# Changing a nanobody against a fungal peptidase A2 domain protein

The target is a peptidase A2 domain-containing protein from the Mortierellaceae fungi, and the sequence used here may be just one domain of it.

Target: MLDLRLFDLLLTDVADDDLKRDISTQLGVQYLSESTPAQSEMKCNRGVVWGVNNRLFVPMSVGLDAEPVNVHFLVDTGAPVTYLCRKALRALGAAESDIQKDGFTWAMSVNGVNLKVIMSPLDKHFPDINLLGSDFLVTARCILTVNYVAKTCVVELGARHAP

Starting nanobody: QVQLVESGGGLVQTGGSLRLSCAASGRTFSNYFMGWFRQAPGKEREFVSSISLRGRITFYANSVKGRFTISRDNAKNTVYLQMNSLKAEDTAVYYCAARYGPHVIGDDPGDVDYWGQGTQVTVSS

In silico complex, binder last:
Amino acid sequence: MLDLRLFDLLLTDVADDDLKRDISTQLGVQYLSESTPAQSEMKCNRGVVWGVNNRLFVPMSVGLDAEPVNVHFLVDTGAPVTYLCRKALRALGAAESDIQKDGFTWAMSVNGVNLKVIMSPLDKHFPDINLLGSDFLVTARCILTVNYVAKTCVVELGARHAP
Amino acid sequence: QVQLVESGGGLVQTGGSLRLSCAASGRTFSNYFMGWFRQAPGKEREFVSSISLRGRITFYANSVKGRFTISRDNAKNTVYLQMNSLKAEDTAVYYCAARYGPHVIGDDPGDVDYWGQGTQVTVSS
């Protein structure tokens, strides 16, 4: 069994403040703001190629059995599961006692797709960053398109087979 | 300190439908992630479905997806499992499961805090 808290991503070029400020500005969506119904139902989520290391960020609407908020995810096709940082879990209404405990798996809706997620490990190199992993990309039947010239990306949900 | 009582099991023909109910004791039902597991003779107890505290998030085993629907009524302290298009492979004792707090009931029976006594579902051809 793969211990998903052993996964690590060396992420020294992105911090929480980048999510709140420059990334939010470029996405046109404020980090951890309440989602609109349109944002929650969106199937074509537009993102950016951000920063000196060309990281993919996309806003998704995330709900923890309550009203959803907009979460900026680093899209990581190499991550086996989706991770949420403590600040995002807190904004979603998670109790502080539950955020301090290891081993919890959270039930969440990500743009209408139900997913089991874990907290970004505190002792790894991405504790403040949310990762959108291959579990979501497969479950939601996503097509990920990246344009490194325009510095944009798109995550399309519910894709049918290409002809 | 939660008691769970299942009902609605019985004998049904292949292709038929049944609705299981699980009544929970106590005012704090809305604080529990609820689910259903099943156990056929000679097999391990397996996950069927689960539902979040307010009912917004559901999970299904692949073998039942599209045929079974979990729901809950927090005013009545009851969780339901609507089982359609029943197959012989669905024959089992069905157990209601509860876990306190927001954490998911998934495939692991060790995640469950409280079990019901079970109700038999038999699907005949």
């Amino acid at each position: 069994m793969l211990d998903l808290r052993l996964f690590d991503l060396l992420l020294t070029d992105v911090a929480d403040d980048d999510l709140k400020r420059d990334i939010s500005t470029q996405l046109g969506v404020q980090y951890l703001s309440e989602s609109t119904p349109a944002q929650s139902e969106m199937k074509c989520n537009r993102g950016v190629v951000w920063g000196v290391n060309n990281r993919l960020f996309v806003p998704m609407s995330v709900g923890l059995d309550a009203e959803p908020v907009n979460v900026h995810f680093l899209v990581d096709t190499g991550a086996p599961v989706t991770y949420l940082c403590r600040k995002a879990l807190r904004a979603l209404g998670a109790a502080e006692s539950d955020i301090q405990k290891d081993g919890f798996t959270w039930a969440m809706s990500v743009n209408g797709v139900n997913l089991k997620v874990i907290m970004s490990p505190l002792d790894k190199h991405f504790p403040d960053i949310n990762l959108l992993g291959s579990d979501f990309l497969v479950t939601a039947r996503c097509i990920l398109t990246v344009n490194y010239v325009a510095k944009t990306c798109v995550v399309e949900l519910g894709a049918r087979h290409a002809p | 300190q939660v008691q769970l009582v299942e009902s609605g099991g019985g004998l049904v023909q292949t292709g038929g439908s049944l609705r299981l109910s699980c009544a929970a004791s106590g005012r704090t039902f809305s604080n529990y992630f609820m689910g259903w597991f099943r156990q056929a003779p000679g097999k391990e107890r397996e996950f069927v479905s689960s539902i979040s505290l307010r009912g917004r998030i559901t999970f299904y085993a692949n073998s039942v997806k599209g045929r079974f629907t979990i729901s809950r009524d927090n005013a009545k302290n009851t969780v339901y499992l609507q089982m359609n298009s029943l197959k012989a492979e669905d024959t089992a004792v069905y157990y209601c499961a509860a876990r306190y707090g927001p954490h998911v009931i998934g495939d692991d029976p060790g995640d469950v805090d409280y079990w019901g006594q079970g109700t038999q579902v038999t699907v005949s051809s």

The site centred on the target's stretch from Phe104 to Ser109 and its strand residues Asn114 to Lys116, along with helical Asp98 and the loop carrying Asp65. Numbering runs sequentially along each chain, without an antibody scheme. All structures and binding effects here came from computer prediction, not laboratory measurement.

## Round 1: Phe33Ile and Phe59Leu

The binder's Phe33, in CDR1, rested on target Ala107, while its Phe59, in CDR2, lay against target Ala107, Asn114, Leu115 and Lys116. The predicted effect of Phe33Ile with Phe59Leu was negative. No reliable pose emerged, perhaps because smaller, branched side chains covered the strands less well than flat rings.

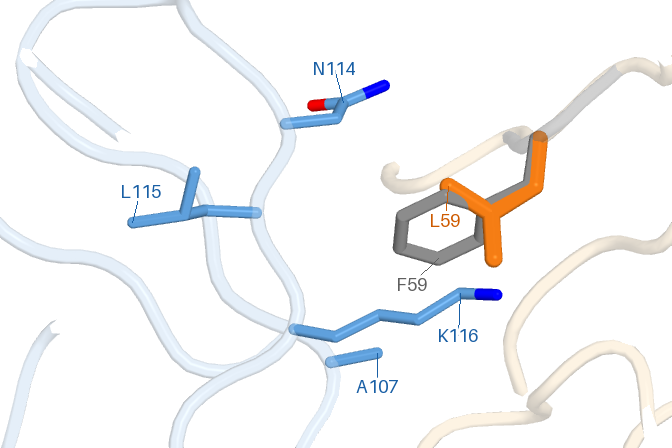
Phe59Leu on the earlier pose near target Ala107 and Asn114 to Lys116, with the old side chain gray, the new one orange and target residues blue. Each close-up shows one of several predicted models, with close polar atoms joined by dashes; the text goes by what most predictions agree on, which may be fewer bonds.

## Round 2: Phe33Leu and Asp107Pro

Phe33Leu again replaced the ring on target Ala107, and Asp107Pro replaced a CDR3 residue that grazed target Lys116. Here the pair lowered predicted binding, leaving the pose uncertain. The lost ring could have been responsible, as could proline's constraint on the loop.

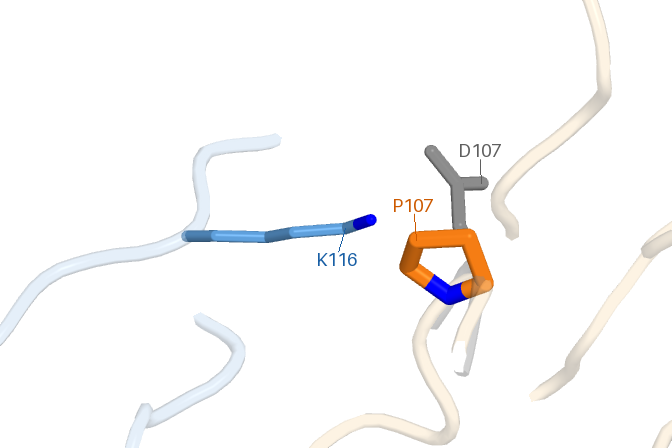
Asp107Pro, overlaid on the earlier pose beside target Lys116.

## Round 3: Phe33Trp and Gly106Ser

Phe33Trp enlarged the ring on target Ala107, while Gly106Ser added a side chain where CDR3 brushed target Lys116. With both introduced, the computed verdict was impairment, and the starting design stayed the best so far. There was no dependable pose to explain why, though tryptophan may have been too bulky.

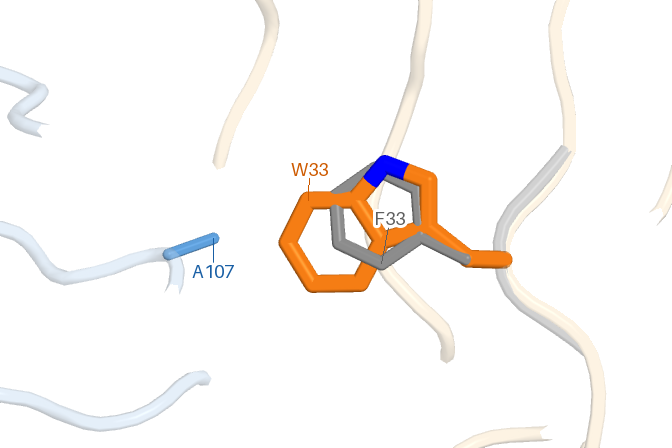
Phe33Trp, placed on the earlier pose near target Ala107.

## Round 4: His103Phe and Gly106Glu

In CDR3, His103 packed against target Asp98, Phe104 and Trp106, and Gly106 lay at the edge of target Lys116. The sequence containing His103Phe and Gly106Glu was predicted to bind far more tightly, and both changes were carried forward.

The binder's Phe103 kept histidine's partners and added target Lys101. Its more hydrophobic ring plausibly suited the target's two aromatic residues. The binder's Glu106 only grazed target Thr105 and Lys116, but brought a negative charge near that lysine. Neither change was tested alone.

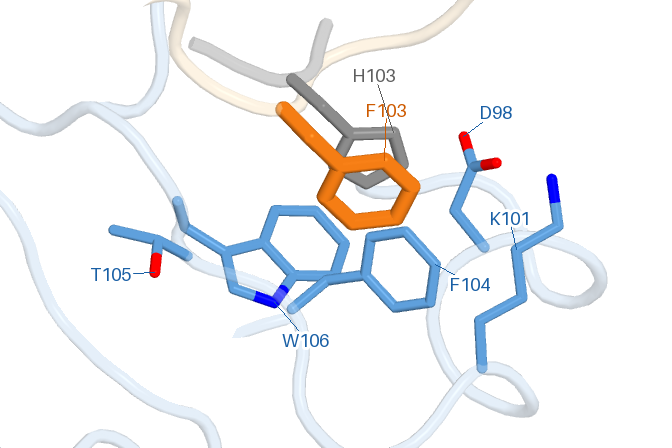
His103Phe among target Asp98, Lys101, Phe104, Thr105 and Trp106.

## Round 5: Ile57Lys and Phe103Ala

The binder's Ile57 sat against target Ala107, Met108 and Asn114, and its Phe103 occupied the aromatic patch. Relative to the best design so far, Ile57Lys with Phe103Ala was predicted to be highly detrimental. The model could not place the variant with confidence. Putting a charge into one packing contact while stripping the ring from another probably cost hydrophobic burial.

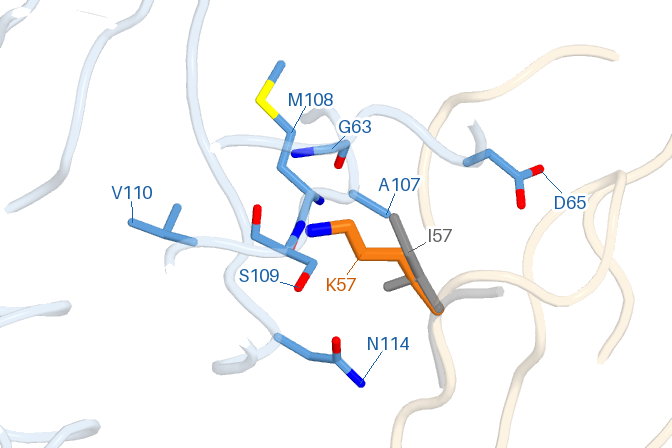
Ile57Lys, set on the earlier pose near target Ala107, Met108, Ser109 and Asn114.

## Round 6: Leu53Arg and Arg54Lys

Both CDR2 residues hydrogen-bonded through their backbones to target Asp65, and Arg54 also packed against it. Leu53Arg with Arg54Lys outperformed the best design so far in the prediction, and was kept.

These contacts stayed the same, so they do not explain the gain. One possibility is that the extra positive charge complemented the target's acidic loop.

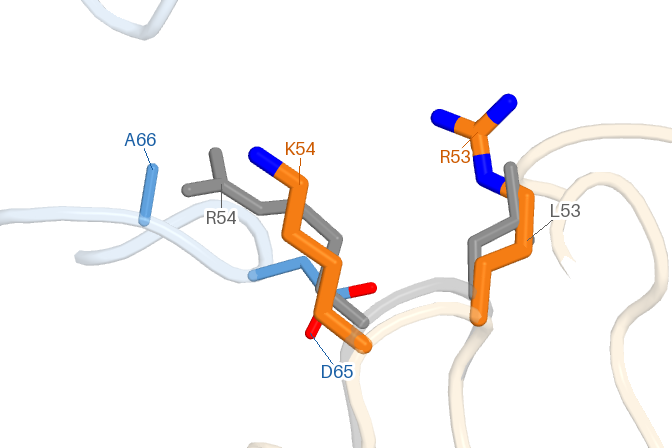
Leu53Arg and Arg54Lys beside target Asp65 and Ala66.

## Round 7: Lys54Asp and Phe103Trp

Lys54Asp reversed the charge of a binder residue touching target Asp65, and Phe103Trp enlarged the ring against target Phe104 and Trp106. The predicted effect on binding was strongly negative.

The binder's Asp54 now sat close to the like-charged target Asp65. Binder Ser52, Arg53 and Arg56 lost hydrogen bonds to that aspartate, although Arg53 gained a salt bridge with it. The new Trp103 retained the ring's contacts and added target Thr105. Repulsion therefore seems the likelier cause, though tryptophan was not cleared.

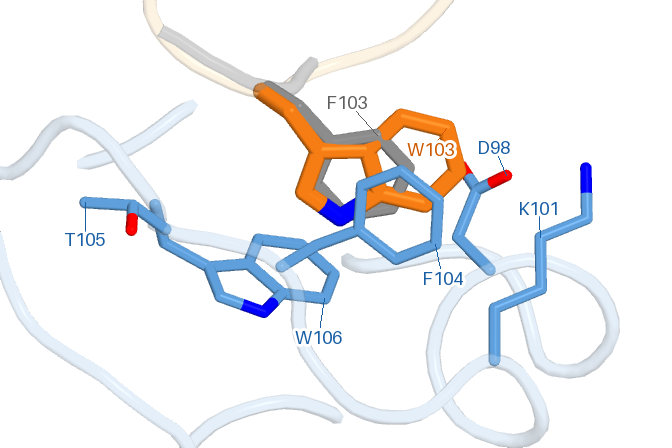
Phe103Trp with target Asp98, Lys101 and Phe104 to Trp106.

## Round 8: Ser52Gly and Phe59Gln

The binder's Ser52 hydrogen-bonded to target Asp65, and its Phe59 covered target Ala107 and Asn114 to Lys116. Here Ser52Gly and Phe59Gln sharply lowered computed binding. No trustworthy pose resulted. Glycine has no hydroxyl and glutamine no ring, and either loss could have mattered.

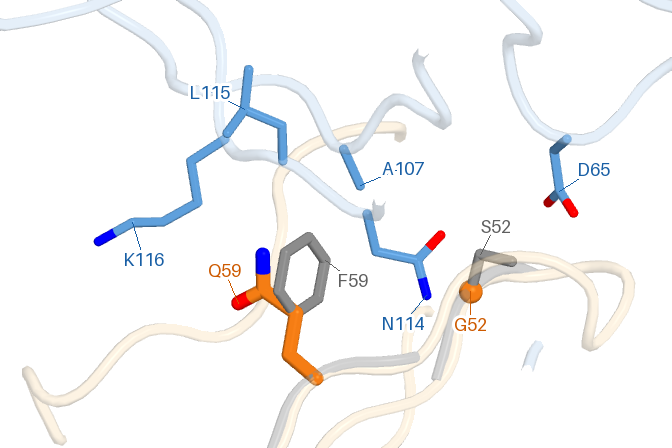
Ser52Gly and Phe59Gln on the earlier pose, with target Asp65, Ala107 and Asn114 to Lys116.

## Round 9: Gly55Arg and Phe103Ile

The binder's Gly55 made only glancing contact with target Asp65, while its Phe103 lay in the aromatic patch. With Gly55Arg and Phe103Ile introduced, the predicted verdict was severe impairment, and the pose was unresolved. The CDR2 turn may have needed glycine's flexibility, or isoleucine may have been a poor substitute for a flat ring.

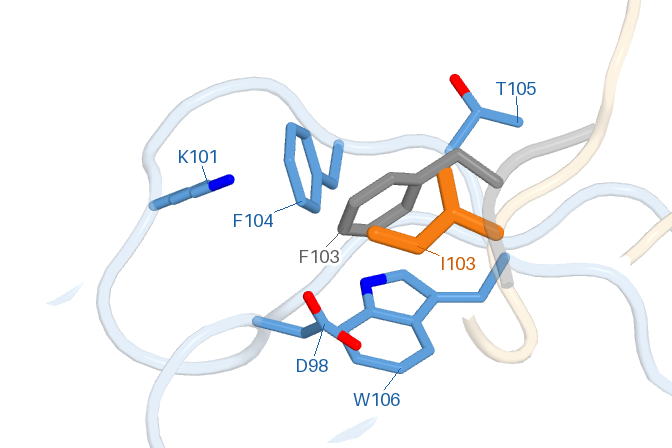
Phe103Ile near target Asp98, Lys101, Phe104 and Trp106.

## Round 10: Ser52Gln and Arg99Asn

Ser52Gln lengthened the binder side chain bonded to target Asp65, and Arg99Asn shortened a CDR3 residue resting on target Phe104. This sequence was modelled as binding far more loosely, with no convincing placement. Glutamine may have crowded the loop, while asparagine may have fallen short of the target's ring.

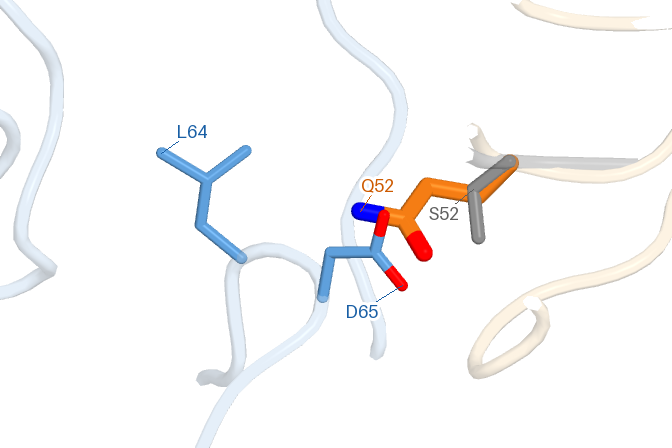
Ser52Gln, superimposed on the earlier pose by target Leu64 and Asp65.

## Round 11: Arg56Asn and Asp108Asn

The binder's Arg56 packed against target Asp65 and Ala66, hydrogen-bonded to Asp65 through its backbone, and formed a salt bridge with target Glu67. Its Asp108, in CDR3, had no lasting target contact. Arg56Asn with Asp108Asn was predicted to be beneficial, and became the best design so far.

The new Asn56 gave up arginine's contacts for a hydrogen bond to the backbone of target Leu64, while Asn108 still had no steady partner. Binder Ser52 lost its hydrogen bond to target Asp65, as did the backbones of Arg53 and Lys54. In exchange, Arg53 formed a salt bridge with that aspartate and binder Ile57 reached target Ser109. CDR2 may have settled into a better fit, though removing the charge at binder position 108 could also have helped.

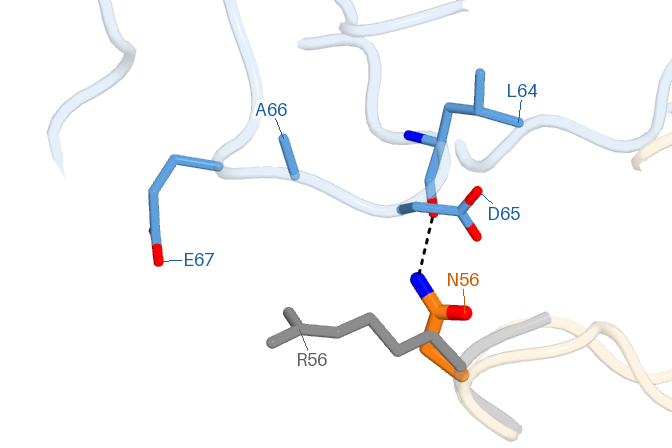
Arg56Asn beside the target's Leu64, Asp65, Ala66 and Glu67.

## Round 12: Pro102Thr and Phe103Ser

The binder's Pro102 leaned on target Asp98 and Trp106, partners it shared with Phe103. Pro102Thr with Phe103Ser fell far below the best design so far in predicted binding. The pose was unreliable, plausibly because two small polar residues offered little to an aromatic patch.

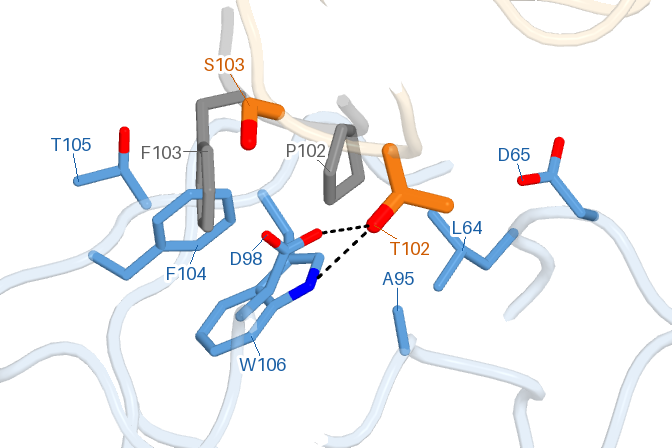
Pro102Thr and Phe103Ser near target Asp98, Phe104 and Trp106.

## Round 13: Pro102Gly and Val104Thr

Pro102Gly removed the proline against target Asp98 and Trp106. Val104Thr altered a binder residue that packed on target Thr105 and Lys116 and shared a backbone hydrogen bond with Thr105. The computed effect was strongly negative, and no firm pose was found. Glycine may have loosened CDR3, while threonine put a hydroxyl where a methyl had been.

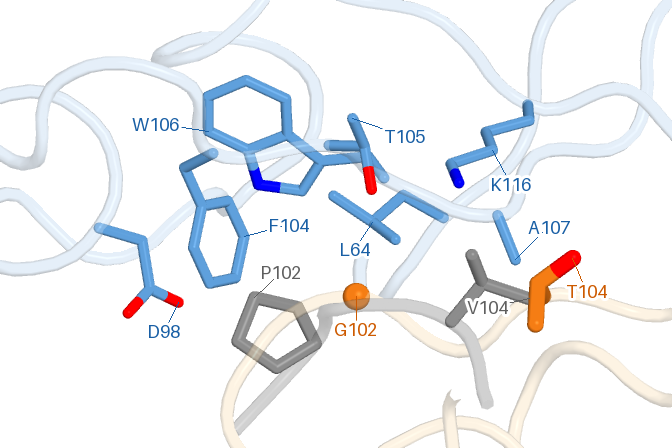
Pro102Gly and Val104Thr with target Asp98, Thr105, Trp106 and Lys116.

## Round 14: Ile57Leu and Arg99Met

The binder's Ile57 contacted target Ala107, Met108, Ser109 and Asn114, while its Arg99 now only skimmed target Phe104. Here Ile57Leu and Arg99Met greatly lowered predicted binding. Without a credible pose, the cause stayed unclear. Isoleucine's branching may have mattered, or arginine may have supported CDR3's shape.

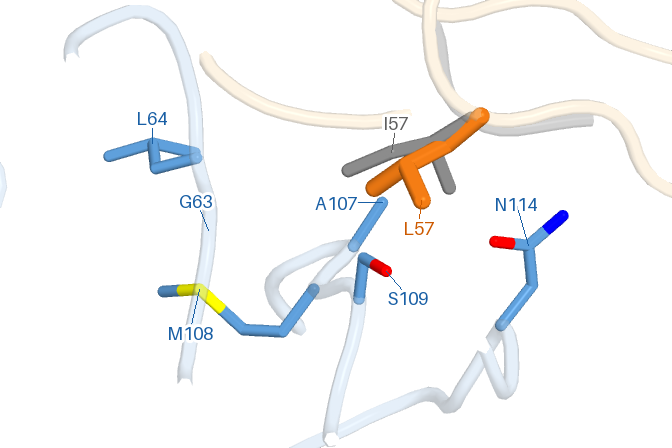
Ile57Leu, laid over the earlier pose near target Ala107 to Ser109 and Asn114.

## Round 15: Phe103Ile and Val104Ile

The binder's Phe103 lay in the aromatic patch and its Val104 against target Thr105 and Lys116. With isoleucine at both positions, the modelled verdict was major impairment, and the placement was again doubtful. Both sites stayed hydrophobic, which suggests that shape mattered too.

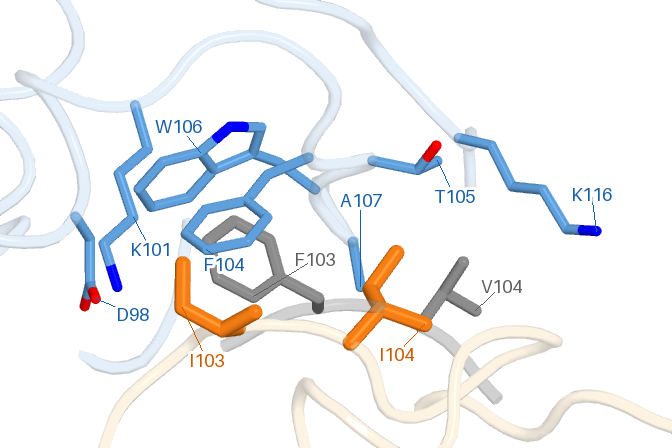
Phe103Ile and Val104Ile near target Phe104, Thr105, Trp106 and Lys116.

## The best design overall

The round 11 design carried Leu53Arg, Arg54Lys, Arg56Asn, His103Phe, Gly106Glu and Asp108Asn. It was predicted to bind far better than the start, with a confidently modelled interface in which the binder's Glu106 formed a salt bridge with target Lys116.

Final nanobody: QVQLVESGGGLVQTGGSLRLSCAASGRTFSNYFMGWFRQAPGKEREFVSSISRKGNITFYANSVKGRFTISRDNAKNTVYLQMNSLKAEDTAVYYCAARYGPFVIEDNPGDVDYWGQGTQVTVSS

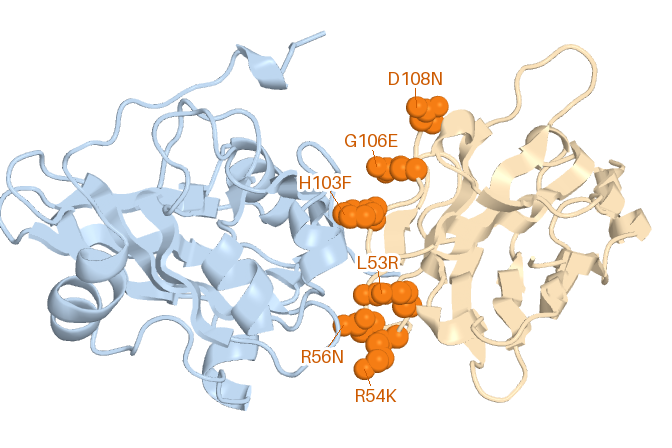
The whole final complex, with the target pale blue, the binder pale orange and the changed side chains as orange spheres.

## What this target wants from a binder

Because changes came in pairs, single-position preferences remain inferences. In CDR3, the predictions favored Phe103 on the target's aromatic patch, flanked by rigid Pro102 and compact Val104, with acidic Glu106 facing target Lys116. Along the target's strands, they favored binder Phe33, Ile57 and Phe59 for packing, with the backbone of binder Thr58 bonded to target Asn114. At the target's Asp65 loop, they favored positive side chains at binder positions 53 and 54 and asparagine at 56.

The predictions argued against a negative charge beside target Asp65, and against small, polar or aliphatic replacements for the binder's interface rings. Designs that replaced binder Ser52, Gly55 or Arg99 also fared poorly, as did those with seemingly conservative swaps at Ile57 or Val104.